# Mutating a minibinder against GTP cyclohydrolase I

Target, GTP cyclohydrolase I from Finegoldia (possibly one domain): MITYKLDVYILEDYIDLLIKKLGEEKIITIGNYDYCYTTSKVKGHFMPNDLANNFSGEKNIINEVDEIKLEFRTTENNIKKCIQIIEDVHPYEECVYDIFEIKNFK

Starting binder, 86 residues: SSADLNLSLVQRREIALKILGKAKYMAYLYGDEPGGKELVEAVFREEMRPVATEREHRELVAALRDYLDGRITFKQLARRAAEAMQ

This is the structural model for those sequences.
């Protein structure tokens, strides 16, 4: 079964709900261990240009935002529901998350 | 009686994002219980009051009600909040 790694960047105020929904759906379960994830506190940087419809930050300056980098693994059968949950919880229309296929060379 | 005069628009919007996140979480926990949506709204009204003008507060509460009643998505609520707080 294909395994994916997800990196999700989200405001600290939204992380608990995201983790709860992912855990309840067993998306972040590995074998007999539920709630398998890691977090890092990160500084997000972005500069909205004149054409942006930005909720956060000021245009034409480099803004810094405190974010959580959430990392976990899941399987192909979970990925569609996983994406739906991320999009549901995240306040921005353009959510930042990356999905990587994990190769098994065994 | 309105928004804290020492907070910039950017600061008020950042606090509003925190309050929106709490409201979403409370809706998830309590929204299907008797009186739960009313509780979520009551907490939201109180917390938003110091960071929103009277007009903004009215518009934000209306948007929250639409979200709690299932008429709009959370992303649509967040967008209406951003539009109200310009």
């Amino acid at each position: 079964m294909i395994t994916y790694k997800l990196d999700v960047y989200i405001l600290e105020d939204y992380i608990d709900l995201l983790i709860k929904k992912l855990g309840e759906e067993k998306i972040i379960t590995i074998g007999n261990y539920d709630y398998c994830y890691t977090t890092s506190k990160v500084k997000g940087h972005f500069m909205p240009n004149d054409l942006a419809n930005n909720f956060s930050g000021e245009k034409n300056i480099i803004n810094e935002v405190d974010e959580i980098k959430l990392e976990f693994r899941t399987t192909e059968n979970n990925i569609k529901k996983c994406i739906q949950i991320i999009e549901d919880v995240h306040p921005y229309e353009e959510c930042v998350y990356d999905i990587f296929e994990i190769k098994n060379f065994k | 009686s309105s928004a804290d005069l020492n907070l910039s628009l950017v600061q008020r919007r950042e606090i509003a994002l925190k309050i929106l996140g709490k409201a979403k979480y409370m809706a998830y926990l309590y929204g299907d219980e008797p009186g739960g949506k009313e509780l979520v709204e009551a907490v939201f009204r109180e917390e938003m009051r110091p960071v929103a003008t009277e007009r903004e507060h009215r518009e934000l509460v209306a948007a929250l009600r639409d979200y709690l009643d299932g008429r709009i998505t959370f992303k649509q609520l967040a967008r209406r909040a951003a539009e109200a707080m310009q």

The target site combines helical residues, including L17, K20, E24, E87 and D88, with loops carrying Y14, F55 and H90 to E93. The binder meets it with helices 1 and 4. All structures and outcomes here come from computation rather than measurement. Each mutant is made from, and compared with, the best design so far, and its mutations carry forward only where stated.

1. Binder Y28 rests against target L17, K20 and K21 and hydrogen-bonds to E24. True or false: Y28W changes binding very little? False; predicted binding deteriorates. The mutant cannot be placed reliably on the target. The larger indole may fit poorly, and it lacks tyrosine's hydroxyl.

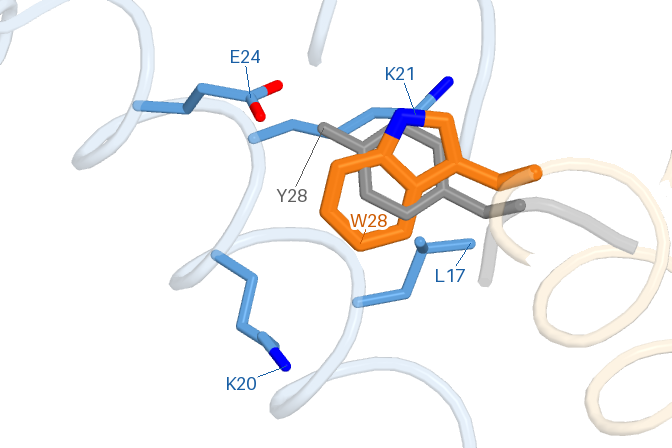
Y28W beside target L17, K20, K21 and E24, with the old side chain grey, the new one orange and target residues blue. In every panel, a dashed line is a polar contact in that particular model; the discussion ignores those that don't recur across predictions.

2. Binder E14 hydrogen-bonds to target S56, binder L17 touches target L11, F55 and P91, and binder K75 bonds to the target backbone at E87, H90 and Y92. What is the outcome of E14M, L17M and K75R together? A large predicted reduction in binding. No dependable complex emerges, and the three effects cannot be separated.

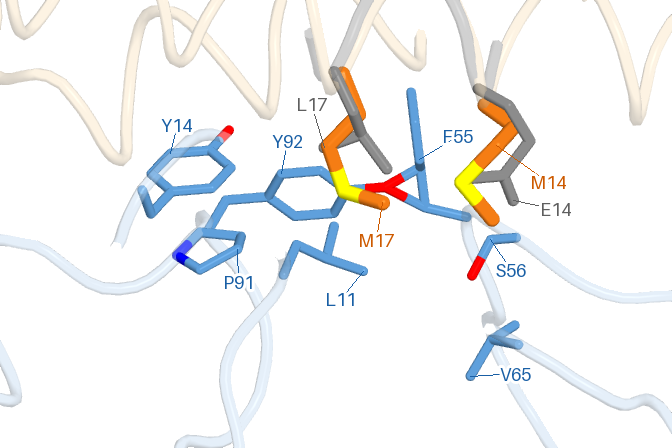
L17M and E14M near target L11, Y14, F55, S56 and P91.

3. Binder K24 touches target L17 and V89 and forms a salt bridge with D88. Does K24R favour or disfavour binding? It is predicted to disfavour it. Arginine bonds to the target backbone at D88 and V89, but its charge lies near target K21, suggesting repulsion.

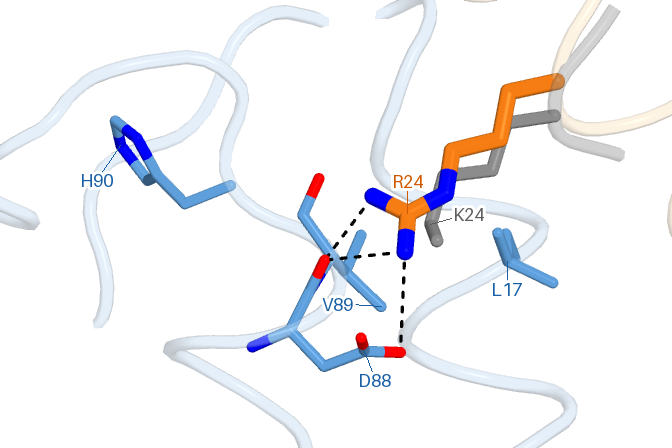
K24R near target L17, D88, V89 and H90.

4. Binder E14 hydrogen-bonds to target S56. Is the effect of E14S on affinity positive, negative or null? Essentially null, as modelled. Serine makes no lasting contact, so that hydrogen bond appears dispensable.

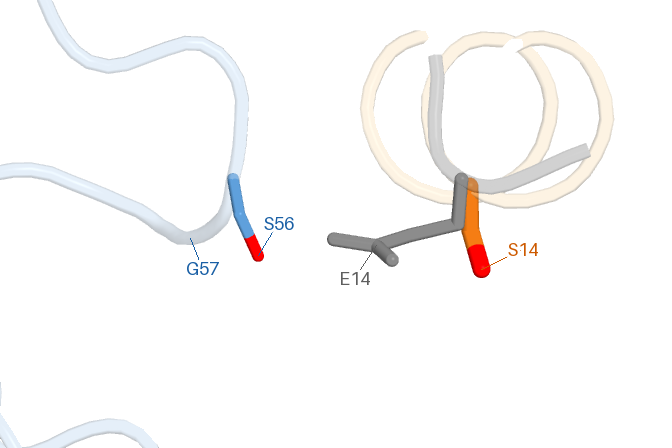
E14S near target S56 and G57.

5. Binder R13 touches target F55, binder G21 makes a backbone hydrogen bond to target Y14, and binder Y25 covers target D16, L17 and K20. Would R13F, G21L and Y25H leave binding unaffected? No, predicted binding drops sharply, with no convincing placement. Leucine may crowd the close approach that glycine allows, though its effect is not isolated.

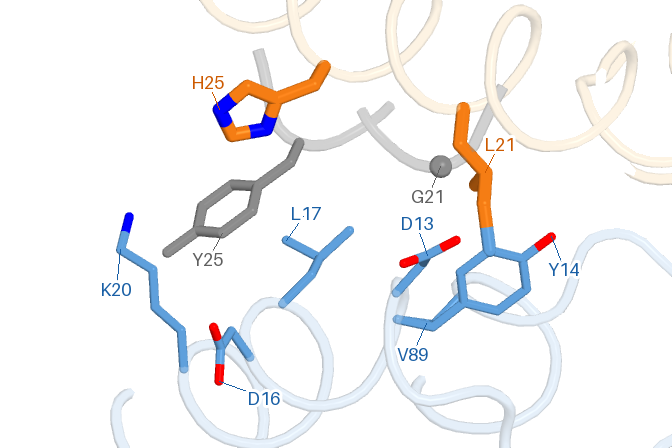
Y25H and G21L near target Y14, D16, L17 and K20.

6. Binder K75 hydrogen-bonds to the target backbone at E87, H90 and Y92 and pairs with E87's charge. True or false: K75N hardly changes binding? False; computed binding deteriorates greatly, and the docking becomes uncertain. Short, neutral asparagine probably cannot replace an ammonium group that reaches in among backbone carbonyls.

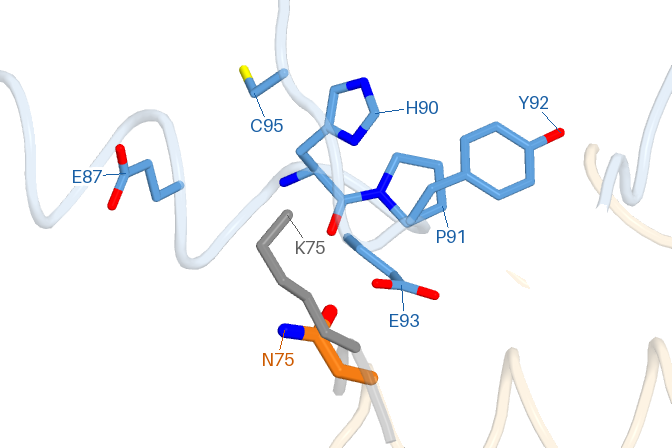
K75N near target E87 and H90 to E93.

7. Binder R13 and A82 touch target F55, while binder R79 forms a salt bridge with target E93. What comes of R13M, R79K and A82K? A large loss of predicted binding, without a reliable bound structure. Crowding around target F55 is one possibility, but any of the three could contribute.

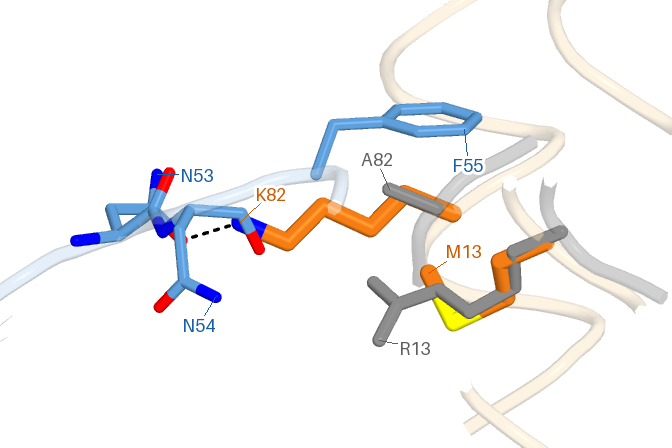
A82K and R13M near target N53, N54 and F55.

8. Binder A78, R79 and A81 meet target P91, E93 and F55, respectively. Do A78R, R79K and A81L together favour or disfavour binding? They strongly disfavour it in the prediction, which settles on no clear arrangement. Replacing two alanines with bulky residues may hold helix 4 off the target.

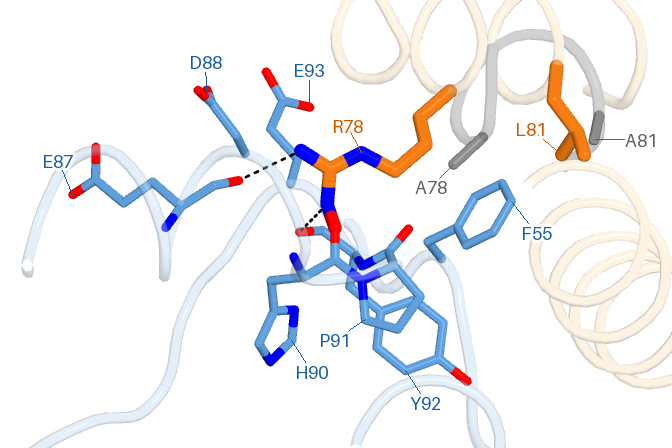
A78R and A81L near target F55, H90, P91 and Y92.

9. Binder G21 and F74 both meet target Y14, with F74 also touching target P91, and binder Y25 lies on target D16, L17 and K20. Is the effect of G21M, Y25W and F74R positive, negative or null? Strongly negative for predicted affinity. The new contacts are uncertain, though added bulk on helix 1 or the new charge could be responsible.

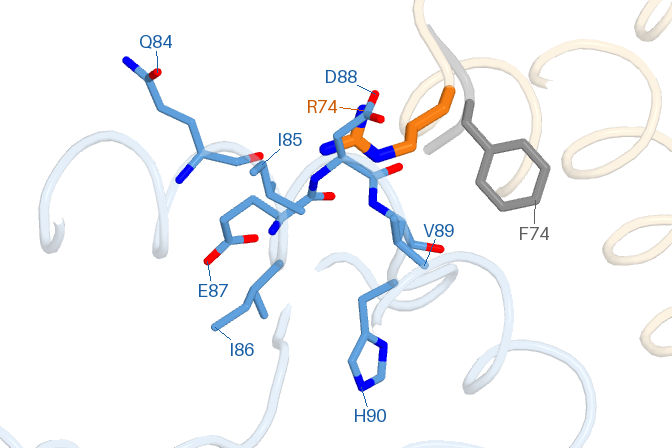
F74R, laid onto the earlier design's pose, near target E87, D88, V89 and H90.

10. Binder R79 pairs with target E93. Is it true that R79F leaves binding unaffected? No, binding is expected to drop. Phenylalanine finds no stable partner, and binder K75 also loses its salt bridge to target E87. This acidic patch seems to prefer a positive side chain.

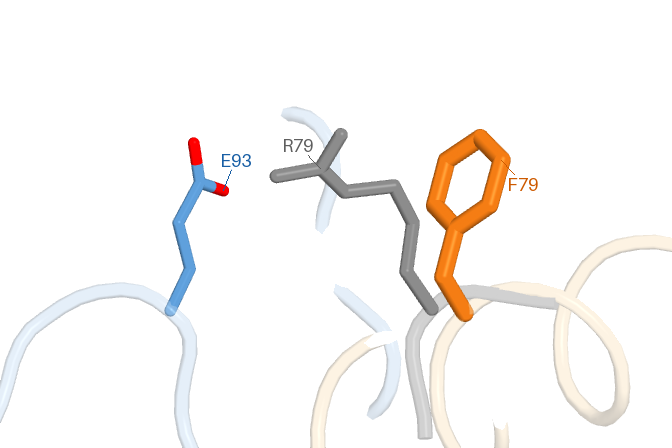
R79F near target E93.

11. Binder R13 and A81 touch target F55, while binder L60, in helix 3, has no regular target contact. True or false: R13Q, L60I and A81M change binding very little? False; predicted binding improves, and all three are kept. Binder Q13 touches target S56, while I60 and M81 make no lasting contact. Binder F74 gains target V89 and H90, and binder R79 bonds to the target's N53 backbone, but binder V10 and L17 lose some packing. The interface may have shifted, and no single mutation can take the credit.

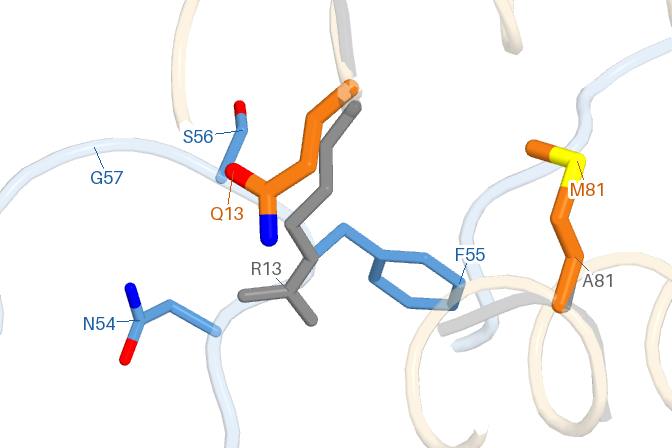
R13Q and A81M near target N54, F55, S56 and G57.

12. Binder Q13 touches target S56, and binder L17, K24 and Y28 hydrogen-bond to target Y14, D88 and E24, respectively. What is the outcome of Q13D, L17P, K24M and Y28F? A large reduction in modelled binding, with no trustworthy complex. Proline may disrupt helix 1, while methionine and phenylalanine remove hydrogen-bonding groups.

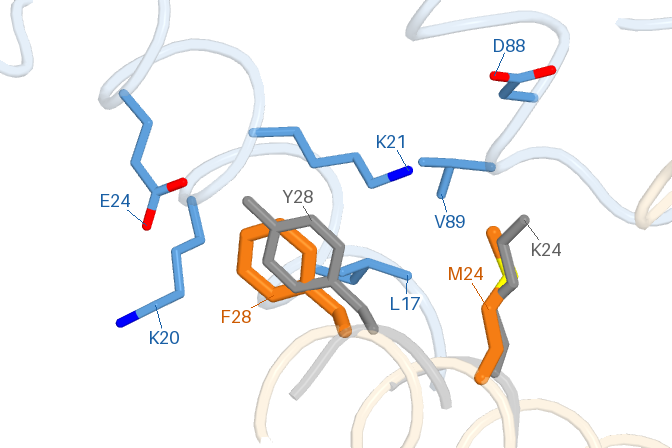
Y28F and K24M near target L17, K20, E24 and D88.

13. Binder A78 sits against target P91. Does A78K favour or disfavour binding? It strongly disfavours predicted binding, and the binder finds no definite position. A long, charged side chain probably cannot fit where a methyl group meets the proline ring.

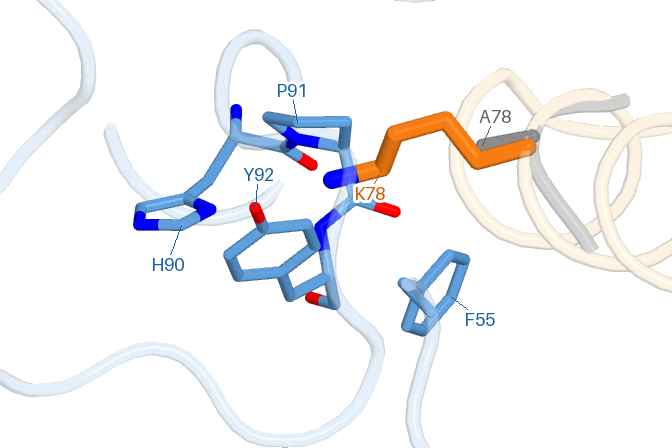
A78K, laid onto the earlier design's pose, near target F55, H90, P91 and Y92.

14. A78L replaces the same alanine beside target P91. Is its effect on affinity positive, negative or null? Negative, by prediction. Leucine touches target F55 and P91, but binder K24 loses its salt bridge to target D88, and binder F74 loses target V89. Even hydrophobic bulk here seems to displace other contacts.

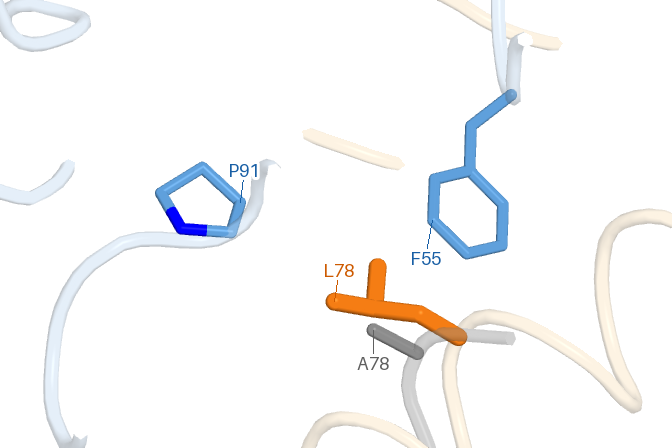
A78L near target F55 and P91.

15. Binder K24 touches target L17 and holds target D88 through a salt bridge and a bond to its backbone. Would K24Q leave binding unaffected? No, predicted binding rises, and the mutation is kept. Glutamine lies against target L17 and V89 and bonds to the backbone of D88 and V89. Arginine makes similar contacts, so the advantage plausibly comes from making them without a positive charge near target K21.

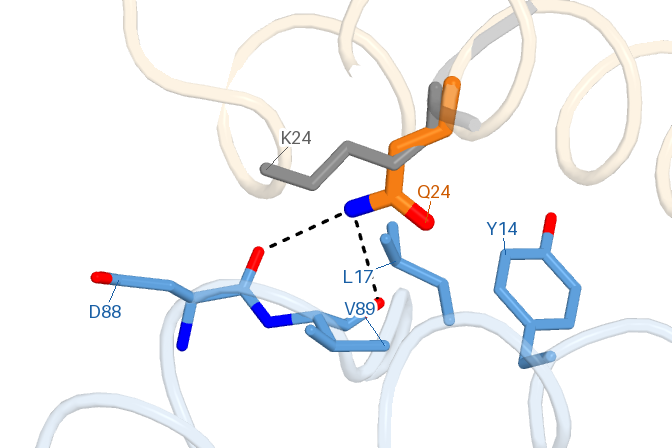
K24Q near target Y14, L17, D88 and V89.

16. Binder L5 lies in a loop with no persistent target contact. True or false: L5P changes binding very little? True, as computed. Proline makes no lasting contact either, and the loop presumably tolerates its restricted backbone.

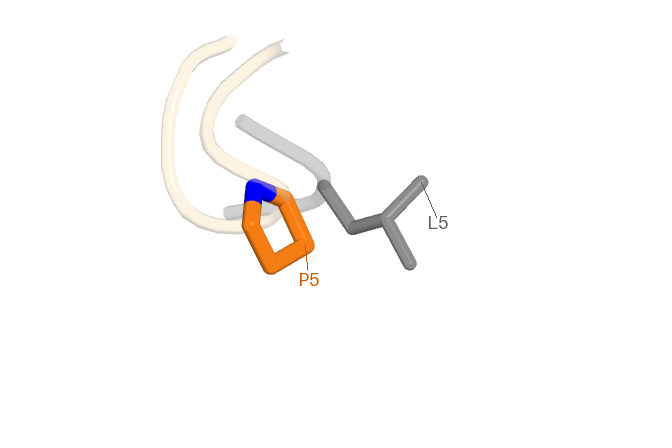
L5P, with no target residue close enough to draw.

17. Binder L20 grazes target Y14, binder K75 bonds to the target backbone at E87, H90 and Y92, and binder A78 touches target F55 and P91. What comes of L20W, K75Y and A78N? A steep fall in predicted binding. W20 and N78 only brush the target, Y75 loses the lysine's bonds, and binder Q24 loses its hydrogen bonds too. Removing lysine is a likely contributor, given K75N.

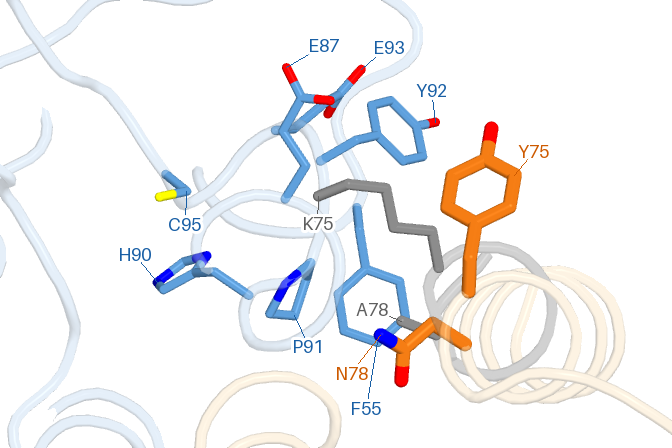
K75Y and A78N near target F55, E87, H90, P91 and Y92.

18. Binder S2 and Q13 currently lack stable contacts, binder Y25 touches target L17 and K20, and binder F74 lies against target Y14 and V89 to P91. Do S2A, Q13R, Y25L and F74N favour or disfavour binding? They favour predicted binding, and all four are kept. Binder R13 touches target F55 and bonds to its backbone, binder L25 covers target D16, L17 and K20, and A2 stays uninvolved. Binder T73, N74 and the K75 backbone now hydrogen-bond to target D88, while binder Q24 lets go. This polar network may outweigh the lost aromatic packing, but the mutations are not tested separately.

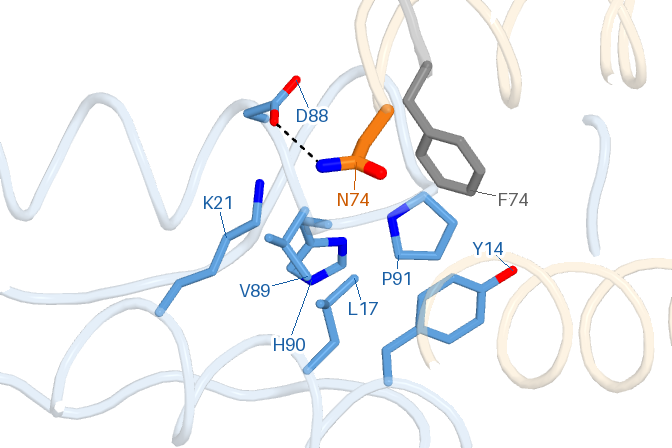
F74N near target Y14, D88, V89, H90 and P91.

19. Binder K18 and R79 form salt bridges with target D13 and E93, respectively, and binder K75 bonds to target E87, D88, H90 and Y92. Is the effect of K18R, K75I and R79A positive, negative or null? Strongly negative for expected affinity. R18 retains its salt bridge and A79 touches target Y92, but I75 only skims target E87 and H90, and some bonds to target D88 disappear. The loss probably reflects positions 75 and 79, where single mutations also hurt.

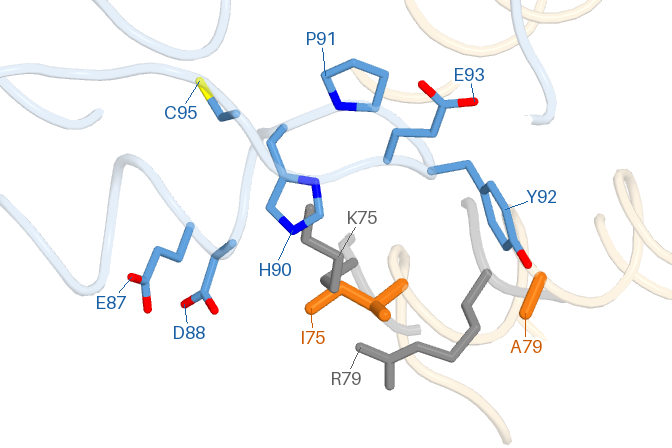
K75I and R79A near target E87, D88, H90, Y92 and E93.

The best design overall is mutant 18, predicted to bind far better than the start. It carries S2A, K24Q, Y25L, L60I, F74N and A81M, with R13 restored.

Final sequence: SAADLNLSLVQRREIALKILGKAQLMAYLYGDEPGGKELVEAVFREEMRPVATEREHREIVAALRDYLDGRITNKQLARRMAEAMQ

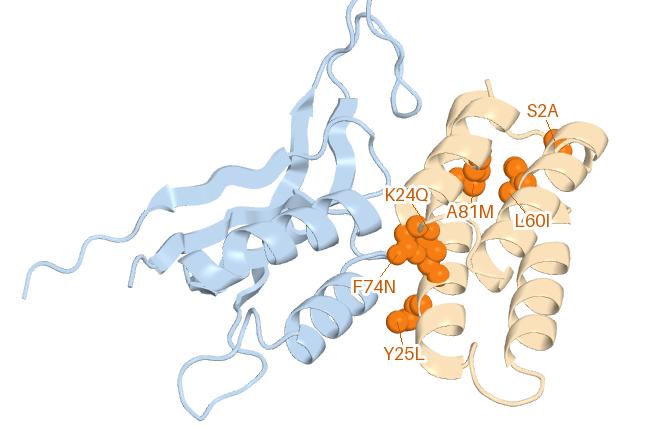
The final complex, with the target pale blue, the binder pale orange and side chains that differ from the start as orange spheres.

On binder helix 4, the predictions favour lysine at 75 to reach the target backbone at E87, H90 and Y92, a small alanine at 78 against target P91, and arginine at 79 beside target E93. In the best design, polar T73 and N74 also engage target D88.

On helix 1, the favoured design places R13 and L17 against target F55, K18 beside target D13, and G21 close to target Y14. Binder L25 and Y28 cover the target helix around L17 and K20, with the tyrosine bonding to target E24. Neutral glutamine is preferred at binder position 24, although its contacts disappear in the final complex.

The predictions argue against replacing binder K75, enlarging A78, or introducing arginine at 24, tryptophan at 28 or phenylalanine at 79. Bulk at 21 and proline within helix 1 also look risky, though both appear only alongside other mutations.